The target was a bacterial DUF6922 domain-containing protein.

Target sequence: MTRLISQAVNSSMELPDYVTVLFWDYDVSALVWERHRDLIIQRVLASGTWEAVRWLRGRLGDDALRSWLLQHEGRGLSRRQLRFWQLILDLPAQQVAAWLAQPARQIWEGRVQP

Starting minibinder sequence: NSEEEREDALMERFVRRALRIYRKYPKKFSRDKLEKVIYNRLVKADGDGSISNKELARIVDSDILNLIMGPAQ

A model of the two together, with the target as the first chain:
């Protein structure tokens, strides 16, 4: 019996240690990708090591990551983080500059909860 | 702010130089390795002002050289 848990992993909520370590303020046993996607993406991009970022890019895909960043207007990310993703994922430079110039965006970067 | 603009310009120069080297030697370097170096040196090293523009330029040049040359000597 060598059928691995690959089917469960494809639909799995299993998160690697380098991701769960970012959630000191949560019960990580209750943290699942399908229900907490935006939270996980946000925390990994904001605080993750490169290994966490590689995992996220592998699971989501760069096209979906690019769309997610555009939808969320880079909220919660620093200027250097946003410029990094702009260059790597080819985000529109004028749009990123507009996000960085908005005073209201600075307030959102300090406030995560609705 | 001119300091933020200079940091942006340095980061863009580093990224573009690294990508140009990758395109020239794609079998010697992976894009992931180049992106990891940029991320770890320029993003995760806390870009909130702990690294001056001069130090950033020096790190960029040194890390690119190390990536090209491989393990030092």
């Amino acid at each position: 019996m060598t059928r691995l848990i690959s089917q469960a992993v494809n639909s799995s909520m299993e998160l690697p240690d380098y991701v769960t370590v970012l959630f000191w303020d949560y019960d990580v046993s209750a943290l699942v990708w399908e229900r907490h996607r935006d939270l996980i993406i946000q925390r990994v991009l904001a605080s993750g090591t490169w290994e966490a970022v590689r995992w996220l890019r592998g699971r989501l895909g760069d096209d979906a990551l690019r769309s997610w960043l555009l939808q969320h207007e880079g909220r919660g990310l620093s200027r250097r983080q946003l410029r990094f993703w702009q260059l790597i994922l080819d985000l529109p430079a004028q749009q990123v500059a507009a996000w960085l110039a908005q005073p209201a965006r600075q307030i959102w970067e300090g406030r995560v909860q609705p | 702010n001119s300091e933020e603009e200079r940091e942006d310009a340095l980061m863009e120069r580093f990224v573009r130089r690294a990508l140009r080297i990758y395109r020239k030697y794609p079998k010697k370097f992976s894009r992931d390795k180049l992106e990891k170096v940029i991320y770890n040196r320029l993003v995760k090293a806390d870009g909130d002002g702990s690294i001056s523009n001069k130090e950033l330029a020096r790190i960029v040049d040194s890390d690119i050289l190390n990536l090209i040359m491989g393990p030092a000597q």

All structures and outcomes described here are computed predictions that have not been verified by measurement.

E4R, E7K, Y39Q and L42K: predicted binding deteriorated sharply versus the starting binder, which remained the baseline. In that binder, E4 and E7 on helix 1 faced target R79, and E7 formed salt bridges to both it and target R80. On helix 2, Y39 lay against target W50, V53 and F84 and hydrogen-bonded to the backbone of target G48, while the L42 backbone bonded to target R80. The variant could not be placed reliably. Adding three positive charges near arginines while removing an aromatic ring was a plausible cause.

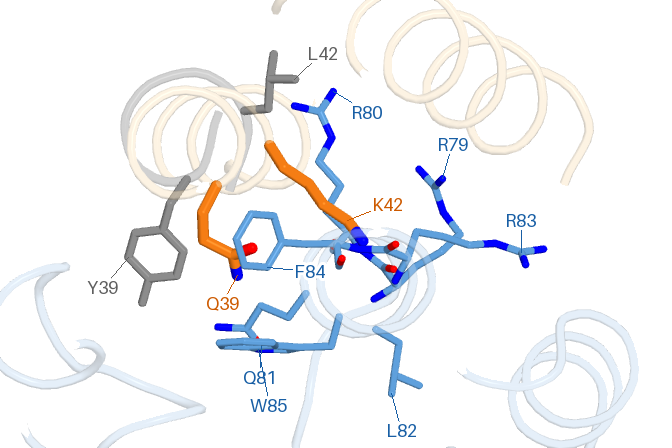
Y39Q and L42K laid onto the earlier pose near target R80, Q81 and F84, with old side chains gray, new ones orange and target residues blue. Each close-up shows one of several predicted models, with close polar atoms joined by dashes; the text follows the consensus of the predictions, so the two can differ.

When E35R and L56F were introduced, the modeled complex was weaker than the baseline. Binder R35 still rested on target W50 and I88, but the salt bridge from E35 to target R57 became a meeting of like charges. That repulsion may have outweighed two new contacts, binder F56 against target R80 and binder D32 pairing with target R57.

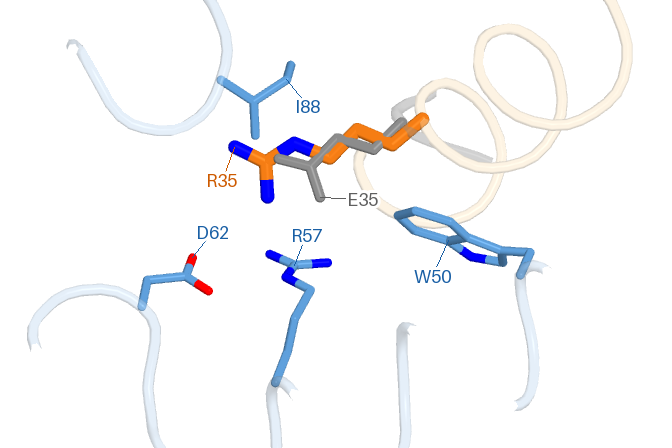
E35R beside target W50, R57 and I88.

Computed for E4R, R31H, Y39W and L42G: weaker binding to the target. Binder R4 reached target E109 but sat close to the like-charged target R79. H31 lost the hydrogen bond to the backbone of target I88, and G42 lost the one to target R80. W39 kept the tyrosine's contacts and added target Q81 and W85, so the larger ring seemed to fit, although its own effect could not be separated.

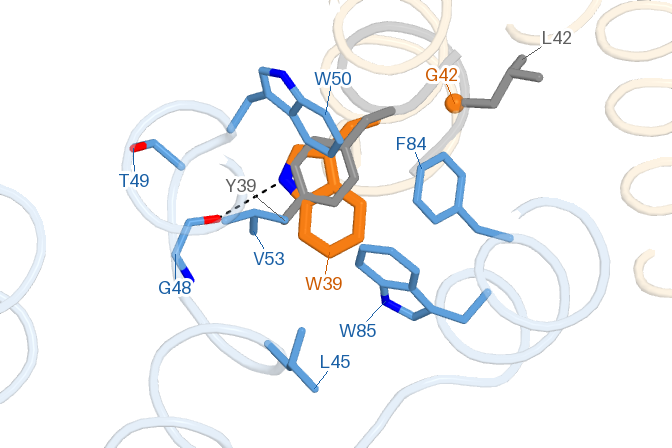
Y39W and L42G with target G48, W50, V53, F84 and W85.

Carrying E4D, D32V, E35V and G47L, the binder was impaired in predicted binding relative to the baseline. D4 gained a salt bridge to target R79, and L47 made no lasting contact. V32 gave up a hydrogen bond to target W50 and a salt bridge to target R54, while V35 kept nonpolar contacts but could not pair with target R57. Removing both acids from this basic patch probably contributed.

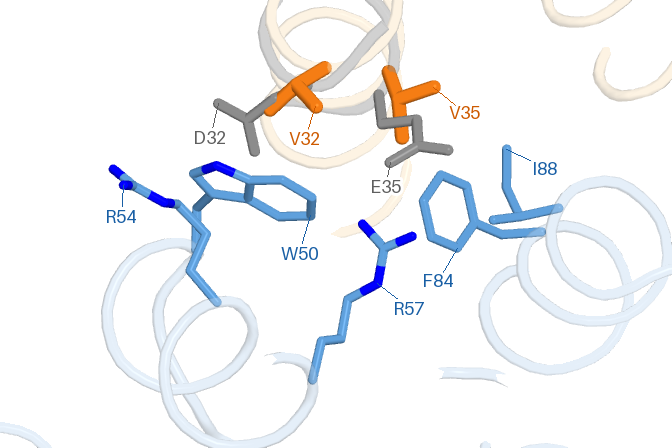
E35V and D32V near target W50, R54, R57 and F84.

The next design modeled E7R, D8L, D32K and L42F, which appeared to leave binding about unaffected. Binder positions 7, 8 and 32 all lost their salt bridges, and F42 only grazed target R80. In return, L8 lay along target R79, R80 and R83, and binder E4 paired with target R80. Arginine has a nonpolar stem that leucine can cover, which may have compensated, but the contacts did not fully explain such tolerance. The baseline was kept.

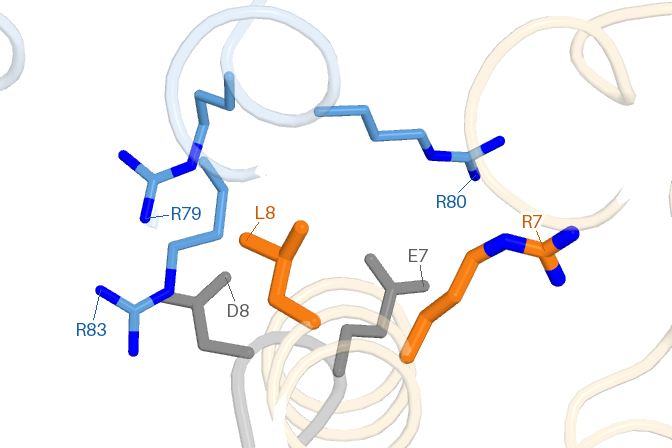
D8L and E7R facing target R79, R80 and R83.

D8W and Y39I: predicted binding deteriorated greatly versus the baseline, and no dependable pose emerged. Tryptophan could not replace the salt bridges from binder D8 to target R79 and R83. Isoleucine lacked the ring and hydroxyl with which Y39 had engaged target W50, F84 and G48. Either change could have been responsible.

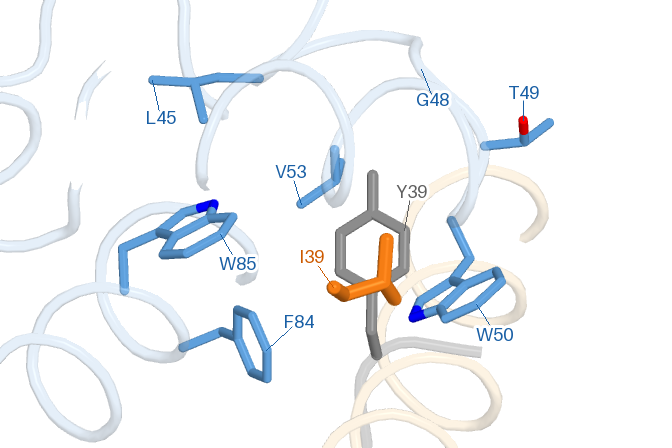
Y39I among target G48, W50, V53 and F84.

With M11Y and D32L introduced, the complex was predicted to be weaker. Binder M11 had touched target R83 and F84, whereas the stiffer tyrosine met target R83 and L87. L32 stayed against target W50 and R54 without the aspartate's polar bonds. Binder E7 and L42 also lost their bonds to target R80, suggesting a disturbed fit around that residue.

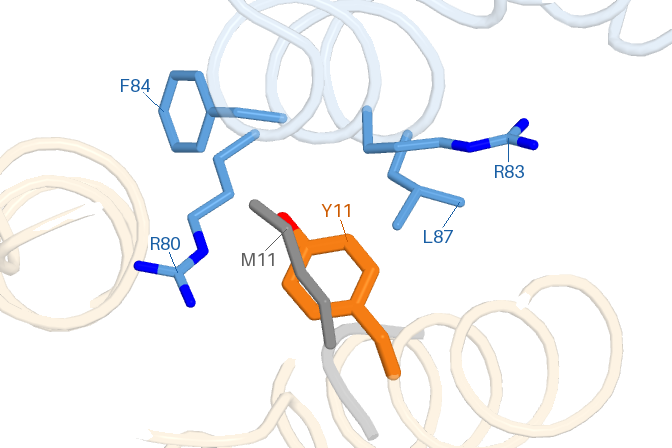
M11Y with target R80, R83, F84 and L87.

Computed for K36R and D46W: tighter binding, making this design the new baseline. Binder position 36 lay on target W50 as before. D46 had made no stable contact, but W46 rested against target R80 and formed a backbone hydrogen bond to it. Binder M11 also reached that arginine, while L42 lost its bond there and E12 left target L87. Better enclosure of target R80 may explain the gain, though neither substitution was tested alone.

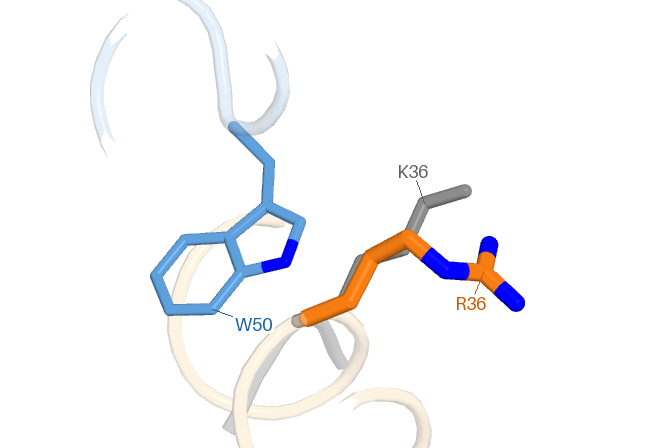
K36R beside target W50.

Carrying D32S and R36V, the binder was expected to bind less well than the new baseline. V36 still touched target W50, but S32 lost both the hydrogen bond to that tryptophan and the salt bridge to target R54. Those losses may have mattered here because no new contact offset them.

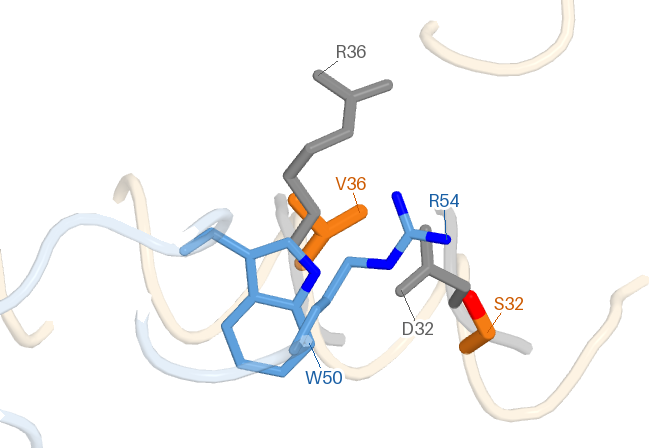
R36V and D32S with target W50 and R54.

Modeling D8K with L42P appeared to impair binding severely. K8 only brushed target R83, where aspartate had paired with both it and target R79. Binder E4 and K44 lost polar contacts too. Position 42 had little contact before or after, but proline lacks the amide hydrogen that a helix uses and may have strained helix 2.

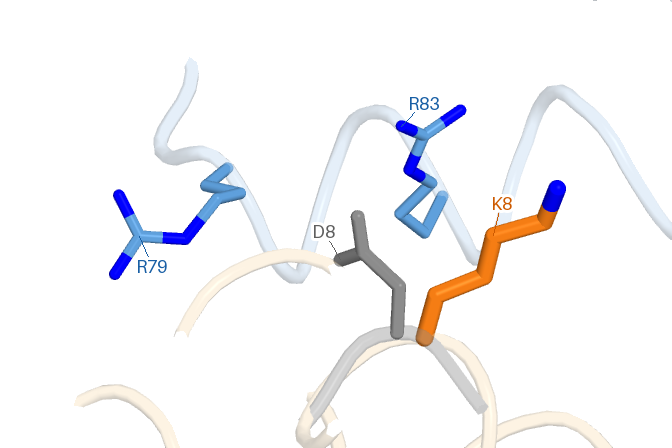
D8K facing target R79 and R83.

E7Q, R36K, N40D and W46D: predicted binding improved, and this design became the baseline. Positions 36 and 46 returned to their starting residues, leaving only E7Q and N40D as changes from the start. In place of the tryptophan's contacts, binder D46 now hydrogen-bonded to target S78 and both lay against and paired with target R80. Binder L42 settled onto target R80 and Q81, and K36 stayed on target W50. Yet Q7 lost a salt bridge to target R80, and D40, like the asparagine, hardly reached target W50. The contacts did not show why D46 engaged now when it had not at the start.

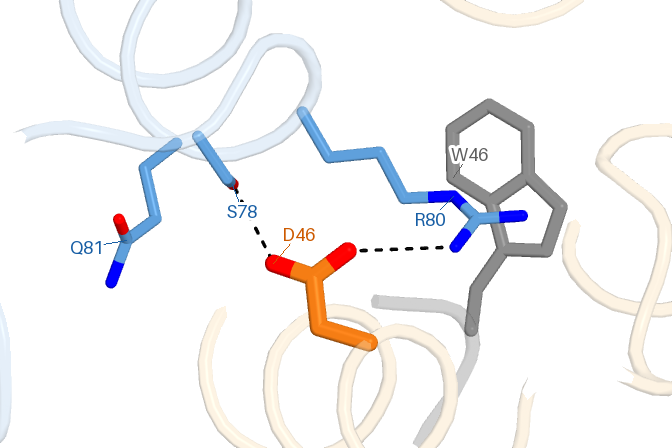
W46D near target S78, R80 and Q81, with the old binder laid onto the new pose.

When D8W and K36V were introduced, the modeled complex was much weaker. V36 retained contact with target W50. W8 lay on target R83 and L87 without the aspartate's two salt bridges, and binder M11 lost its contacts with target R80, R83 and F84. The bulky indole may have pried this part of helix 1 away.

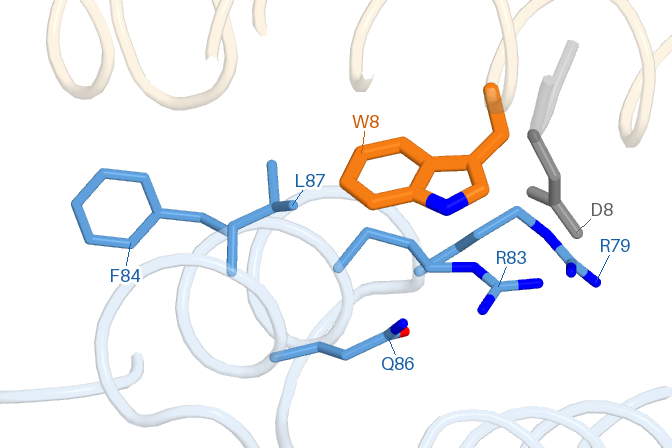
D8W among target R79, R83, F84 and L87.

Computed for V15L, K36L, I38T and N53Q: far weaker binding than the baseline. Binder L15 extended from target L87 to target F84 and I88, while L36 stayed on target W50. T38 put a polar group where isoleucine had met target F84, and Q53 lost the hydrogen bond to target R80. Binder D8 also released target R83, and D32 lost its bond to target W50. The added nonpolar contact apparently did not cover these costs.

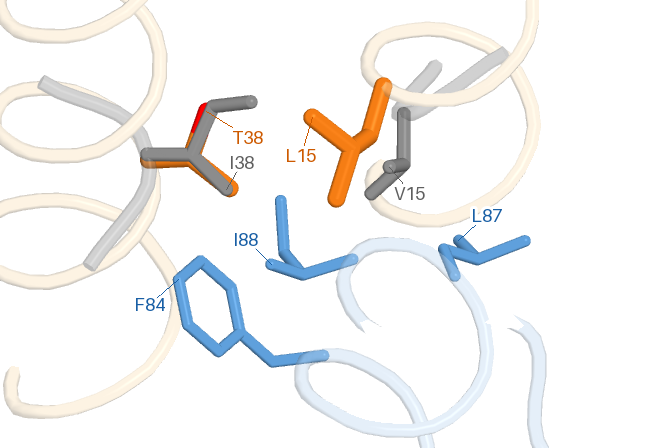
V15L and I38T with target F84, L87 and I88.

Carrying E12D, V15L, I51R and S52M, the binder was strongly impaired in predicted binding. The shorter D12 no longer reached target L87, though L15 still did. In the binder's loop, R51 lost the backbone hydrogen bond to target R80 and M52 made no lasting contact. Binder D8 and M11 both came off target R83. Both designs with V15L thus broke the pairing of D8 with that arginine, hinting that the larger side chain displaced helix 1.

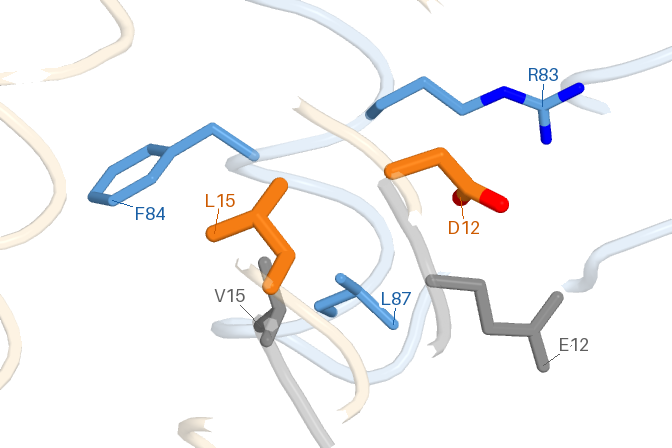
V15L and E12D near target R83, F84 and L87.

In the model, E35T with N53D appeared to impair binding greatly. Binder T35 touched target W50, F84 and I88 but lost the salt bridge to target R57. D53 exchanged a hydrogen bond to target R80 for salt bridges to target R79 and R80, while binder D8 lost its own bridge to target R79. The new acid may have competed for an existing partner as another arginine lost one.

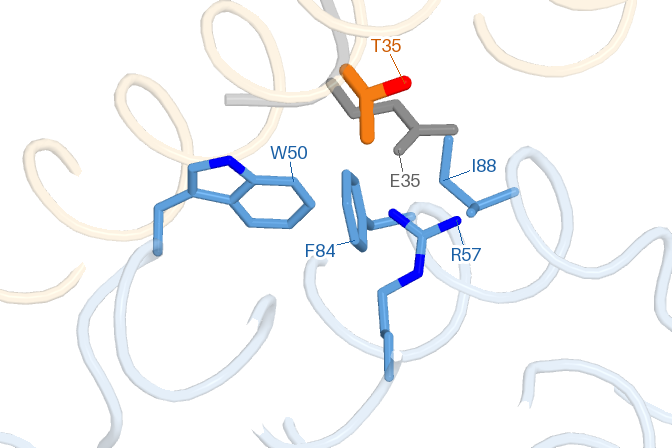
E35T beside target W50, R57, F84 and I88.

R16M and I51L: predicted binding deteriorated steeply versus the baseline. Binder R16 had leaned on target L87, which methionine scarcely reached. L51 lost the backbone hydrogen bond to target R80, and binder L42 came away from target R80, Q81 and F84, although V43 picked up the latter two. Even a change in side-chain branching may have shifted the loop, but its share was not isolated.

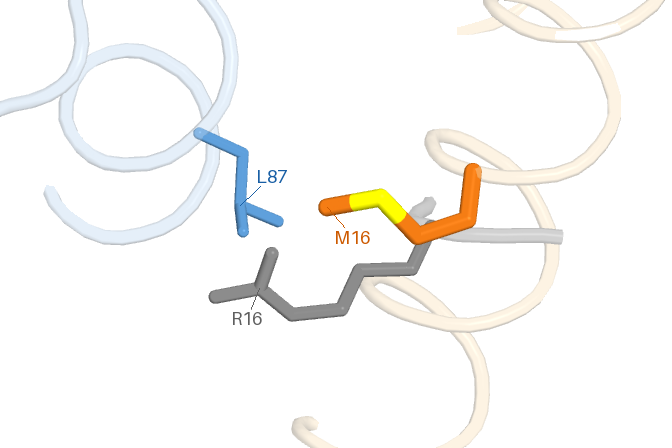
R16M beside target L87.

When Q7E and E12V were introduced, the predicted complex was tighter, and both were kept. Binder position 7 had no stable contact in either form. V12 touched target R83 as well as target L87, and binder L19 also met that leucine. A small nonpolar side chain plausibly suited this surface better than glutamate, though the restored charge at position 7 could have helped at a distance.

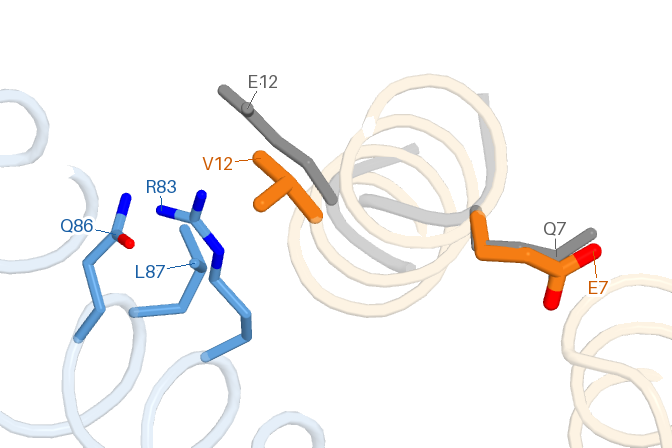
E12V and Q7E with target R83, Q86 and L87.

This last design was the best overall. It differed from the start only by E12V and N40D, and it was predicted to bind far better, with a confidently modeled interface.

Final sequence: NSEEEREDALMVRFVRRALRIYRKYPKKFSRDKLEKVIYDRLVKADGDGSISNKELARIVDSDILNLIMGPAQ

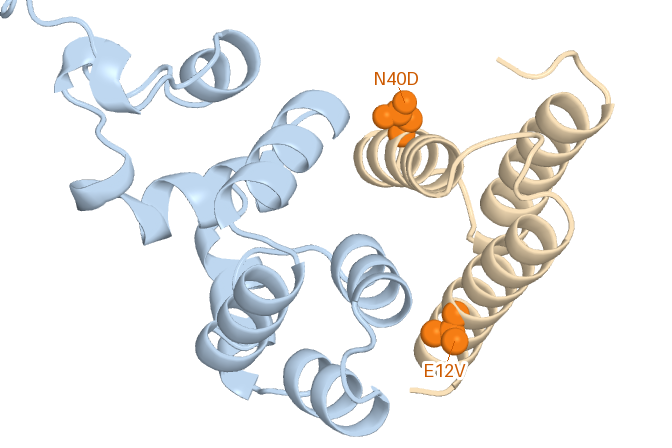
The whole final complex, with the target pale blue, the binder pale orange and side chains that differ from the start as orange spheres.

The predictions favored a binder that covered the target's nonpolar surface and placed acids beside the surrounding arginines. On helix 1, that meant flexible M11 against target R80, R83 and F84, with small V12 and V15 joining R16 and L19 around target L87. On helix 2, it meant an aromatic hydrogen-bond donor at position 39 for target G48, W50, V53 and F84, supported by nonpolar I38 and L42 on target F84.

The favored acids were binder D8 for target R79 and R83, D32 for target R54, E35 for target R57, and D46 for target R80, which was also held by binder N53 and the I51 backbone. The acids at 8 and 32 were dispensable in one design that had leucine at 8, whereas every design replacing E35 fared worse. Although substitutions were always tested in combination, the predictions argued against tryptophan or lysine at binder position 8, leucine at 15, loss of the ring at 39, proline or glycine at 42, and changes to I51 or N53.